Researcher: The target is an HTH merR-type domain-containing protein from Enterococcus: MSHLFRKLVDNENLLVGISELSQMCDISPRQLRYWEQKGFIQSVPQEENAPRKYRLPTVVKVEMIKTFLDEGFTLAKAVEKADKKIKTAHHIRKVFSGVLQNLEVINERFTIISLGPVDDEGKILHIIHDEETERLQYEVLPANQTIDFKKFKQCTSKQAE

The starting minibinder is: DDIDDVMDYLRHTAIVLIKIIIYRIANGTGNPEELARLAQQVVDTLRLLYFLSRIQRERERERQ

Folding the sequences together gives this model.
């Protein structure tokens, strides 16, 4: 299965230390430890006395909470709003994780999202967005058949790139 | 509505990645390979954001 969305919002090898996170988001280390104590965020399990480190999804959540706090929400409400957006993004990823096969951009004009299988024969639905016309097109093709990009590429001038 | 939530999450992800890149360059703590991978992740995130923004704009036109 394509994990394109996960690839865009996660990085399993990226760890951010508490001092780095504190400076990036303008949140004191004491506040970050308090949020962890309350269960709002989670650090990576570390050896005793090792500095706290955080994975990318948690760093994003901290940044979101800080943004809502700056907008005037209480901490509890800020966490709730961040969790809702994260849950929505996770649910959409889960729904599409079994069907989202690919995302491509052609000639900086066409964006192709491939979903499937959509029938018993294993055909793939391709959604094509044309940036110049702002129209969406749909094609359903067998799994081994690629989109004929010539009819889409011919809508633009040939580019030497 | 749900597209808005996904877009917000992706915007925050892109912002965080950019901040990480800036911090590590300024502090000399990122190696070139890691920084290049982070930069590519930013580019890919912005491309998906662009795609979703076009879908959202089309939905708004249909409501009018």

Modeller: All structures and binding changes here are computed predictions, not measurements.

Researcher: Take that design as our template, the best so far. Its Y9, in the first helix, lies against the target's V9, V60, M64, I86 and A89. Before I order Y9→R, is it predicted to hurt binding?

Modeller: Yes, predicted binding suffers badly, and no reliable complex forms. This hydrophobic pocket probably suits a ring far better than a charge.

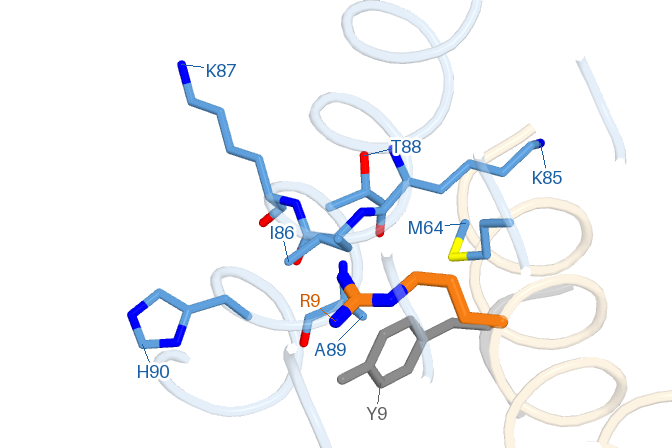
Y9→R overlaid on the template's pose near target M64, I86 and A89, with the old side chain gray, the new orange and the target blue. Here and below, any dashes link polar atoms that lie close in one sampled model; some don't hold up in repeat predictions, and the text doesn't count them.

Researcher: Binder L17 touches target L56, Y23 touches target E20 and Q23, and R24 and R54 form salt bridges with target glutamates. Do L17→T, Y23→K, R24→V and R54→F together reduce affinity?

Modeller: Yes, predicted affinity falls sharply, and the placement becomes uncertain. Losing both arginines' charge pairs could contribute, but no single mutation can be blamed.

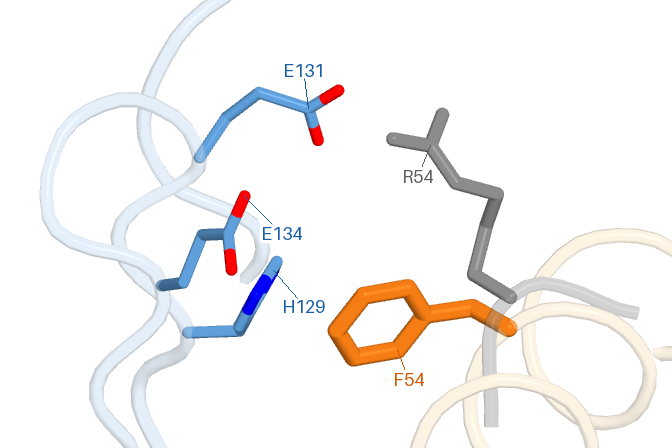
R54→F beside target H129, E131 and E134.

Researcher: Binder H12 hydrogen-bonds to target E63 and touches M64 and T67. In the second helix, D44 and L48 meet target L8, while Q40 has no lasting partner. Is combining H12→N, Q40→M, D44→T and L48→I neutral?

Modeller: No, it's predicted to be beneficial, and becomes the template. N12 keeps only target M64, T44 adds target F5, and I48 grazes target L8 and L103. Removing a charge beside hydrophobic residues may help, though several contacts disappear and the cause is unclear.

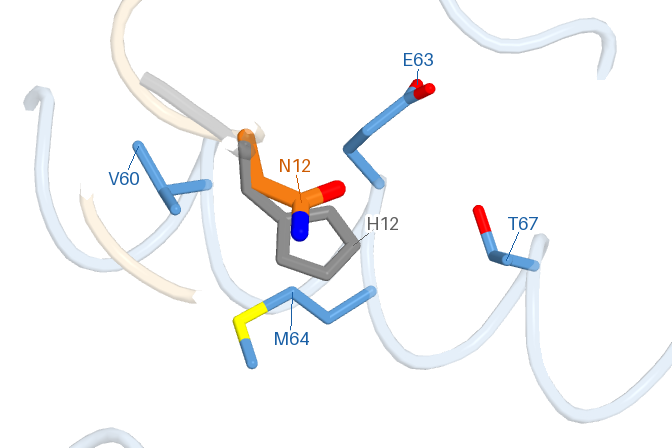
H12→N beside target E63, M64 and T67.

Researcher: The template's R54 pairs with target E131. What does R54→E do to binding?

Modeller: It greatly weakens predicted binding, leaving no dependable pose. Reversing the charge likely turns attraction to that glutamate into repulsion.

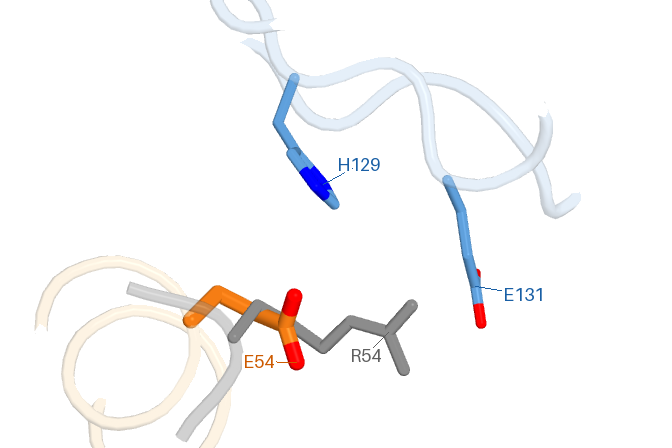
R54→E beside target H129 and E131.

Researcher: Binder D5 pairs with target K84 and K85, I15 touches target E63, R24 pairs with target E20, and T44 meets target F5 and L8. Does a mutant with D5→E, I15→N, R24→T and T44→M gain or lose affinity?

Modeller: It loses much of its predicted affinity and has no settled position. Glutamate preserves D5's charge, whereas threonine removes R24's, but their effects can't be separated from the others.

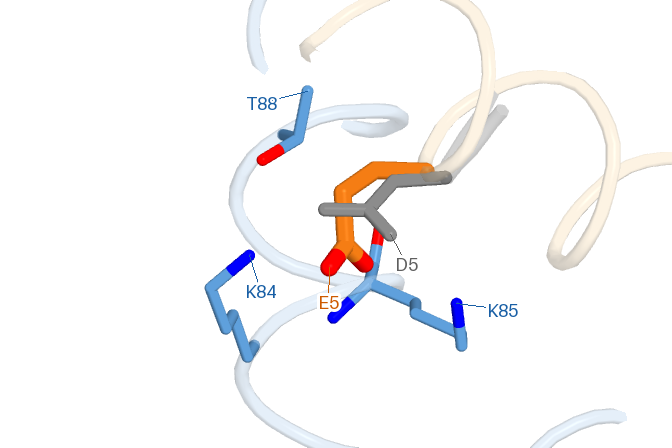
D5→E overlaid on the template's pose near target K84, K85 and T88.

Researcher: Binder Y9 contacts target V60, I86 and A89, and K19 engages target M24 and E63. I48 brushes target L8 and L103, and E58 has no steady partner. Would Y9→Q, K19→R, I48→V and E58→A compromise the hold?

Modeller: Yes, severely in the prediction, with no convincing complex. A polar replacement for Y9 is again a suspect, though here it isn't tested alone.

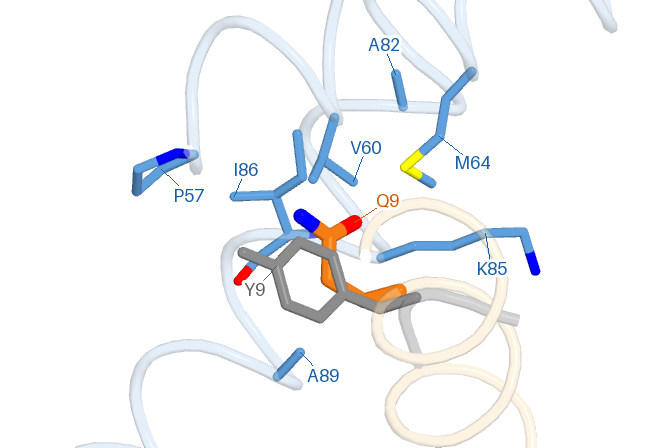
Y9→Q overlaid on the template's pose near target V60, M64, I86 and A89.

Researcher: Binder D2 touches target T88, and R24 hydrogen-bonds to target L15's backbone besides pairing with E20. E58 and R61 lack steady contacts. Would ordering D2→N, R24→K, E58→A and R61→L be a setback?

Modeller: Yes, predicted binding suffers heavily, and the pose is unresolved. Lysine keeps the charge but may not reach both partners as arginine's branched tip does. The other mutations could also be responsible.

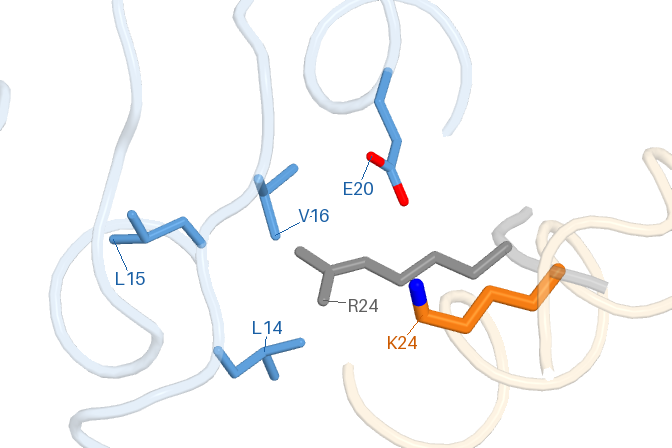
R24→K beside target L15, V16 and E20.

Researcher: Binder L17 rests against target L56. Does L17→R reduce affinity?

Modeller: Yes, computed affinity drops steeply, with no trustworthy docking. Arginine probably forces a long, charged side chain into a spot suited to compact hydrophobic packing.

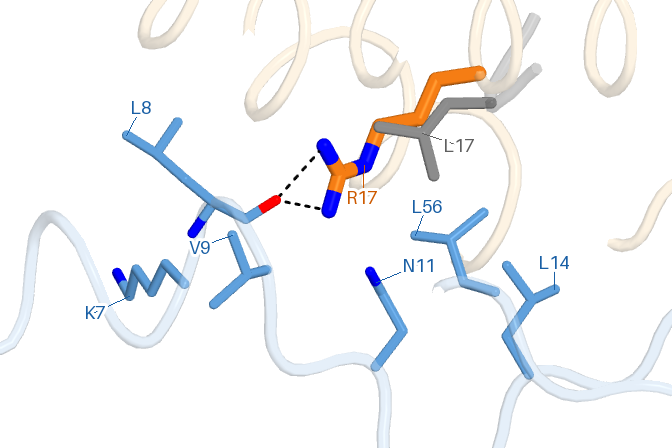
L17→R near target L8, V9, L14 and L56.

Researcher: Binder K19 hydrogen-bonds to target M24's backbone and pairs with E63. I48 only skims target L8 and L103, and E58 is unpartnered. Are K19→R, I48→R and E58→Y neutral together?

Modeller: No, they're predicted to be very detrimental, and the complex is poorly defined. A charge near those leucines could be costly, as could disturbing the lysine's fit.

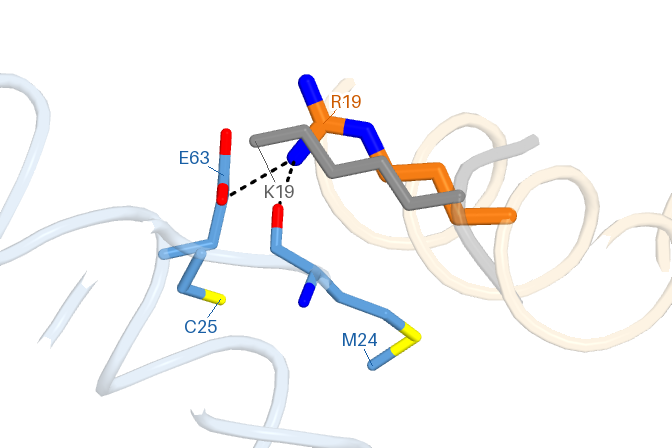
K19→R beside target M24, C25 and E63.

Researcher: Binder D5 touches target T88 and forms salt bridges with K84 and K85. What does D5→I do?

Modeller: It weakens predicted binding drastically, leaving no credible arrangement. Isoleucine can't pair with those lysines, which suggests the aspartate is an anchor.

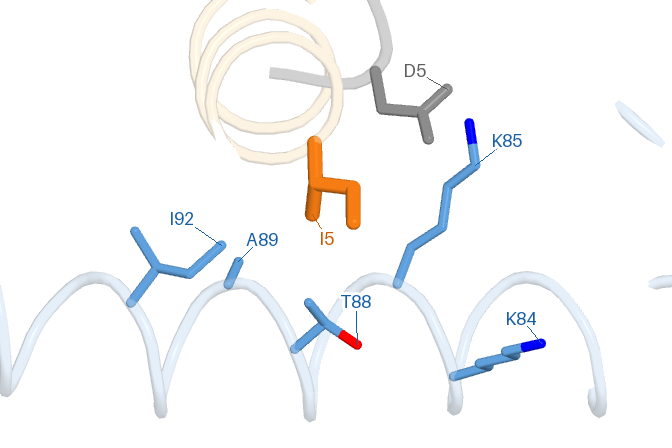
D5→I beside target K84, K85 and T88.

Researcher: Along the binder's first helix, K19 meets target M24 and E63, Y23 meets target E20 and Q23, and R24 meets target L15 and E20. Does affinity rise or fall with K19→R, Y23→H and R24→H?

Modeller: Predicted affinity falls a long way, and the pose is unreliable. Histidine is shorter than arginine and mostly uncharged, so it may lose target E20. Still, neither K19 nor R24 has been mutated alone.

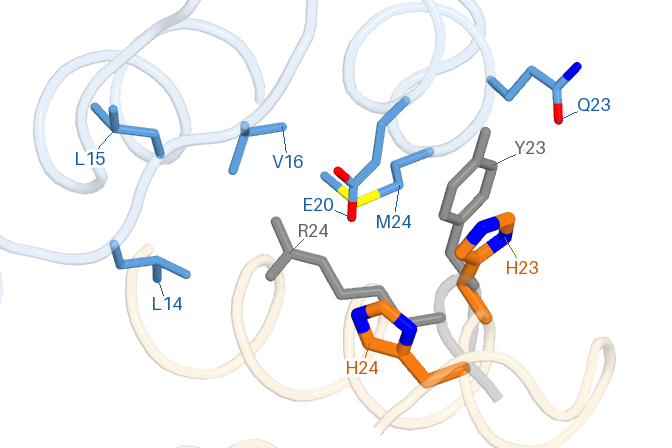
R24→H and Y23→H overlaid on the template's pose near target L15, E20 and Q23.

Researcher: Binder T44 sits against target F5 and L8. Would T44→W compromise the hold?

Modeller: Unlikely; the predicted hold stays about the same, so the template stands. Tryptophan keeps target L8 and trades F5 for L103. There seems to be room for bulk, without any reward.

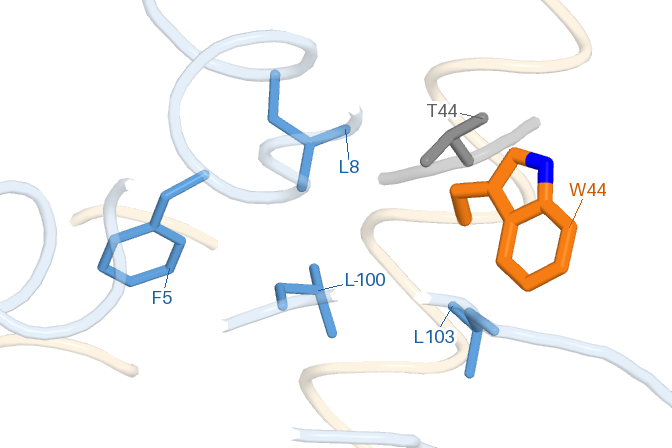
T44→W near target F5, L8 and L103.

Researcher: Binder F51 contacts I113 on a target strand, while M40 and R61 have no regular partners. Before I order M40→Q, F51→V and R61→E, do they hurt?

Modeller: Yes, predicted binding suffers. V51 only grazes target H129, which binder Y50 now touches, and the other two remain unengaged. Valine may be too short to cover the strands, although it isn't the only change.

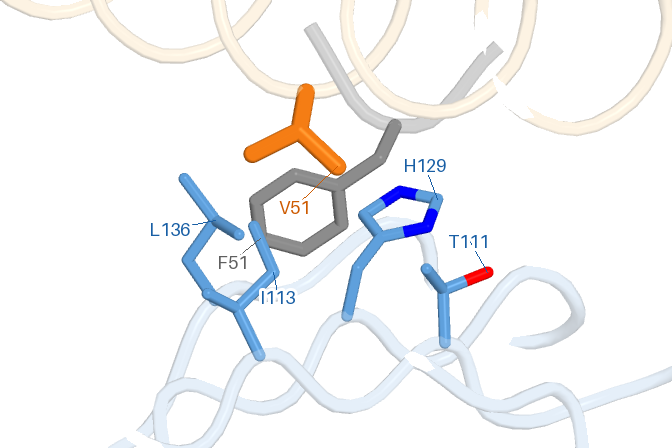
F51→V near target T111, I113 and H129.

Researcher: Binder V6 touches target I92. Does V6→L reduce affinity?

Modeller: No, predicted affinity increases, and this becomes the template. Leucine reaches both target A89 and I92, probably filling that hydrophobic space better. Elsewhere, binder T13, I48 and E58 gain contact with target V60, L8 and L136, respectively.

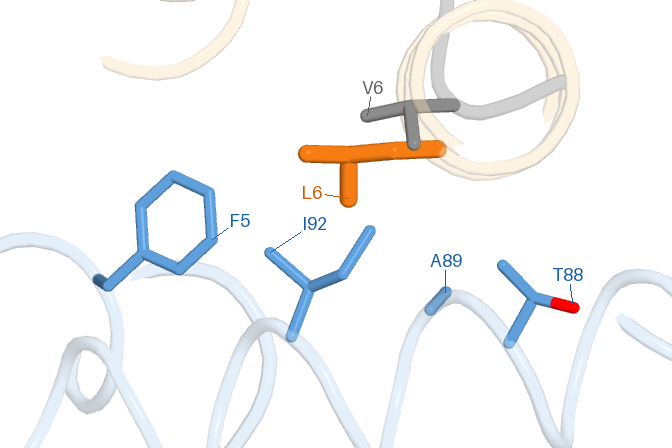
V6→L near target T88, A89 and I92.

Researcher: Binder N27 lacks a stable contact, T45 brushes target L8, and Y50 hydrogen-bonds to target E131. Is the N27→R, T45→L and Y50→R mutant neutral?

Modeller: No, it's predicted to be detrimental, so we keep the template. R27 skims target Q23, L45 settles against target L8, and R50 forms a salt bridge with target E131. Those contacts look favorable and don't explain the loss.

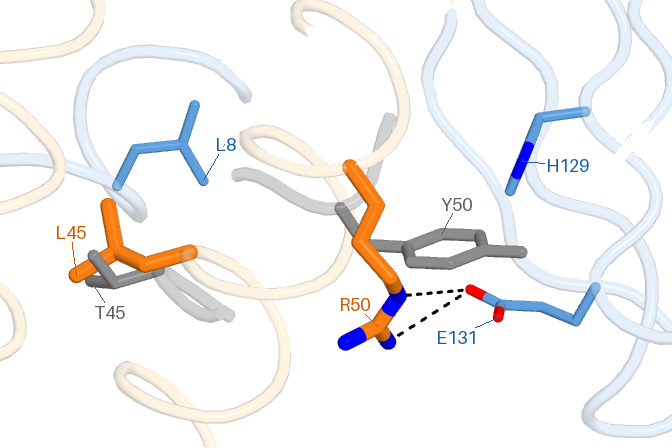
Y50→R and T45→L with target L8, H129 and E131.

Researcher: Binder D2 touches target T88, N12 touches target M64, and T45 just reaches target L8. What do D2→P, N12→F and T45→L do to binding?

Modeller: They strengthen predicted binding, giving a new template. P2 grazes target T88 and I92, F12 spreads across target E63, M64 and T67, and L45 meets target L8. Binder Y9 regains target M64, while binder L38 loses target L14. Broader nonpolar packing may explain the gain, but no mutation is isolated, and T45→L also appeared in the previous, poorer mutant.

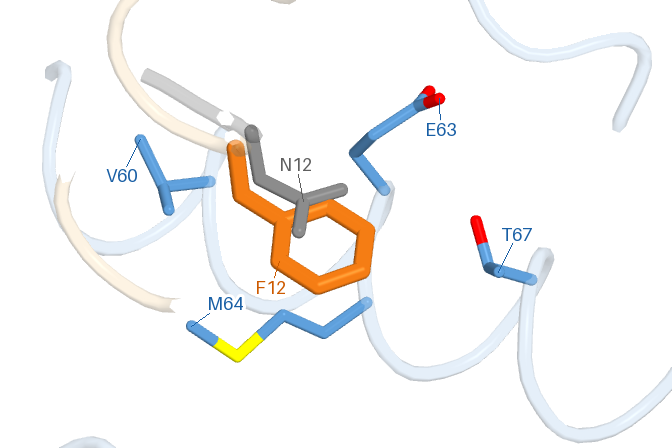
N12→F beside target E63, M64 and T67.

Researcher: Which design comes out best overall?

Modeller: That last one, carrying D2→P, V6→L, H12→F, Q40→M, D44→T, T45→L and L48→I. It has a confidently modelled interface and far better predicted binding than the start: DPIDDLMDYLRFTAIVLIKIIIYRIANGTGNPEELARLAMQVVTLLRILYFLSRIQRERERERQ

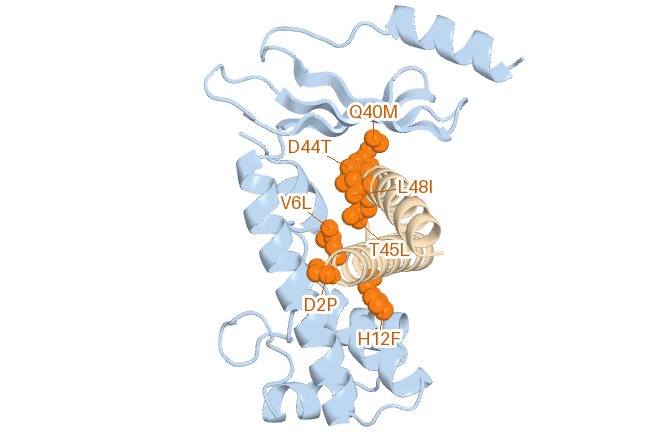
The final complex, with the target pale blue, the binder pale orange and side chains differing from the start as orange spheres.

Researcher: So what does this target want from a binder?

Modeller: The predictions favor a hydrophobic stripe along the binder's first helix: leucine at 6 against target A89 and I92, tyrosine at 9 among target V60, M64 and I86, and leucine at 17 against target L56. They also favor flanking charges, with binder D5 facing target K84 and K85, and binder R54 facing target E131 or E134.

With less certainty, since the evidence comes from combined mutations, they favor the binder's F12 over target M64, F51 on the target's strands, K19 and R24 near target glutamates, and uncharged residues at 44, 45 and 48 around target L8. They argue against arginine at binder positions 9 or 17, removing the charge at 5, or reversing it at 54. Extra bulk or a new salt bridge doesn't guarantee better predicted binding.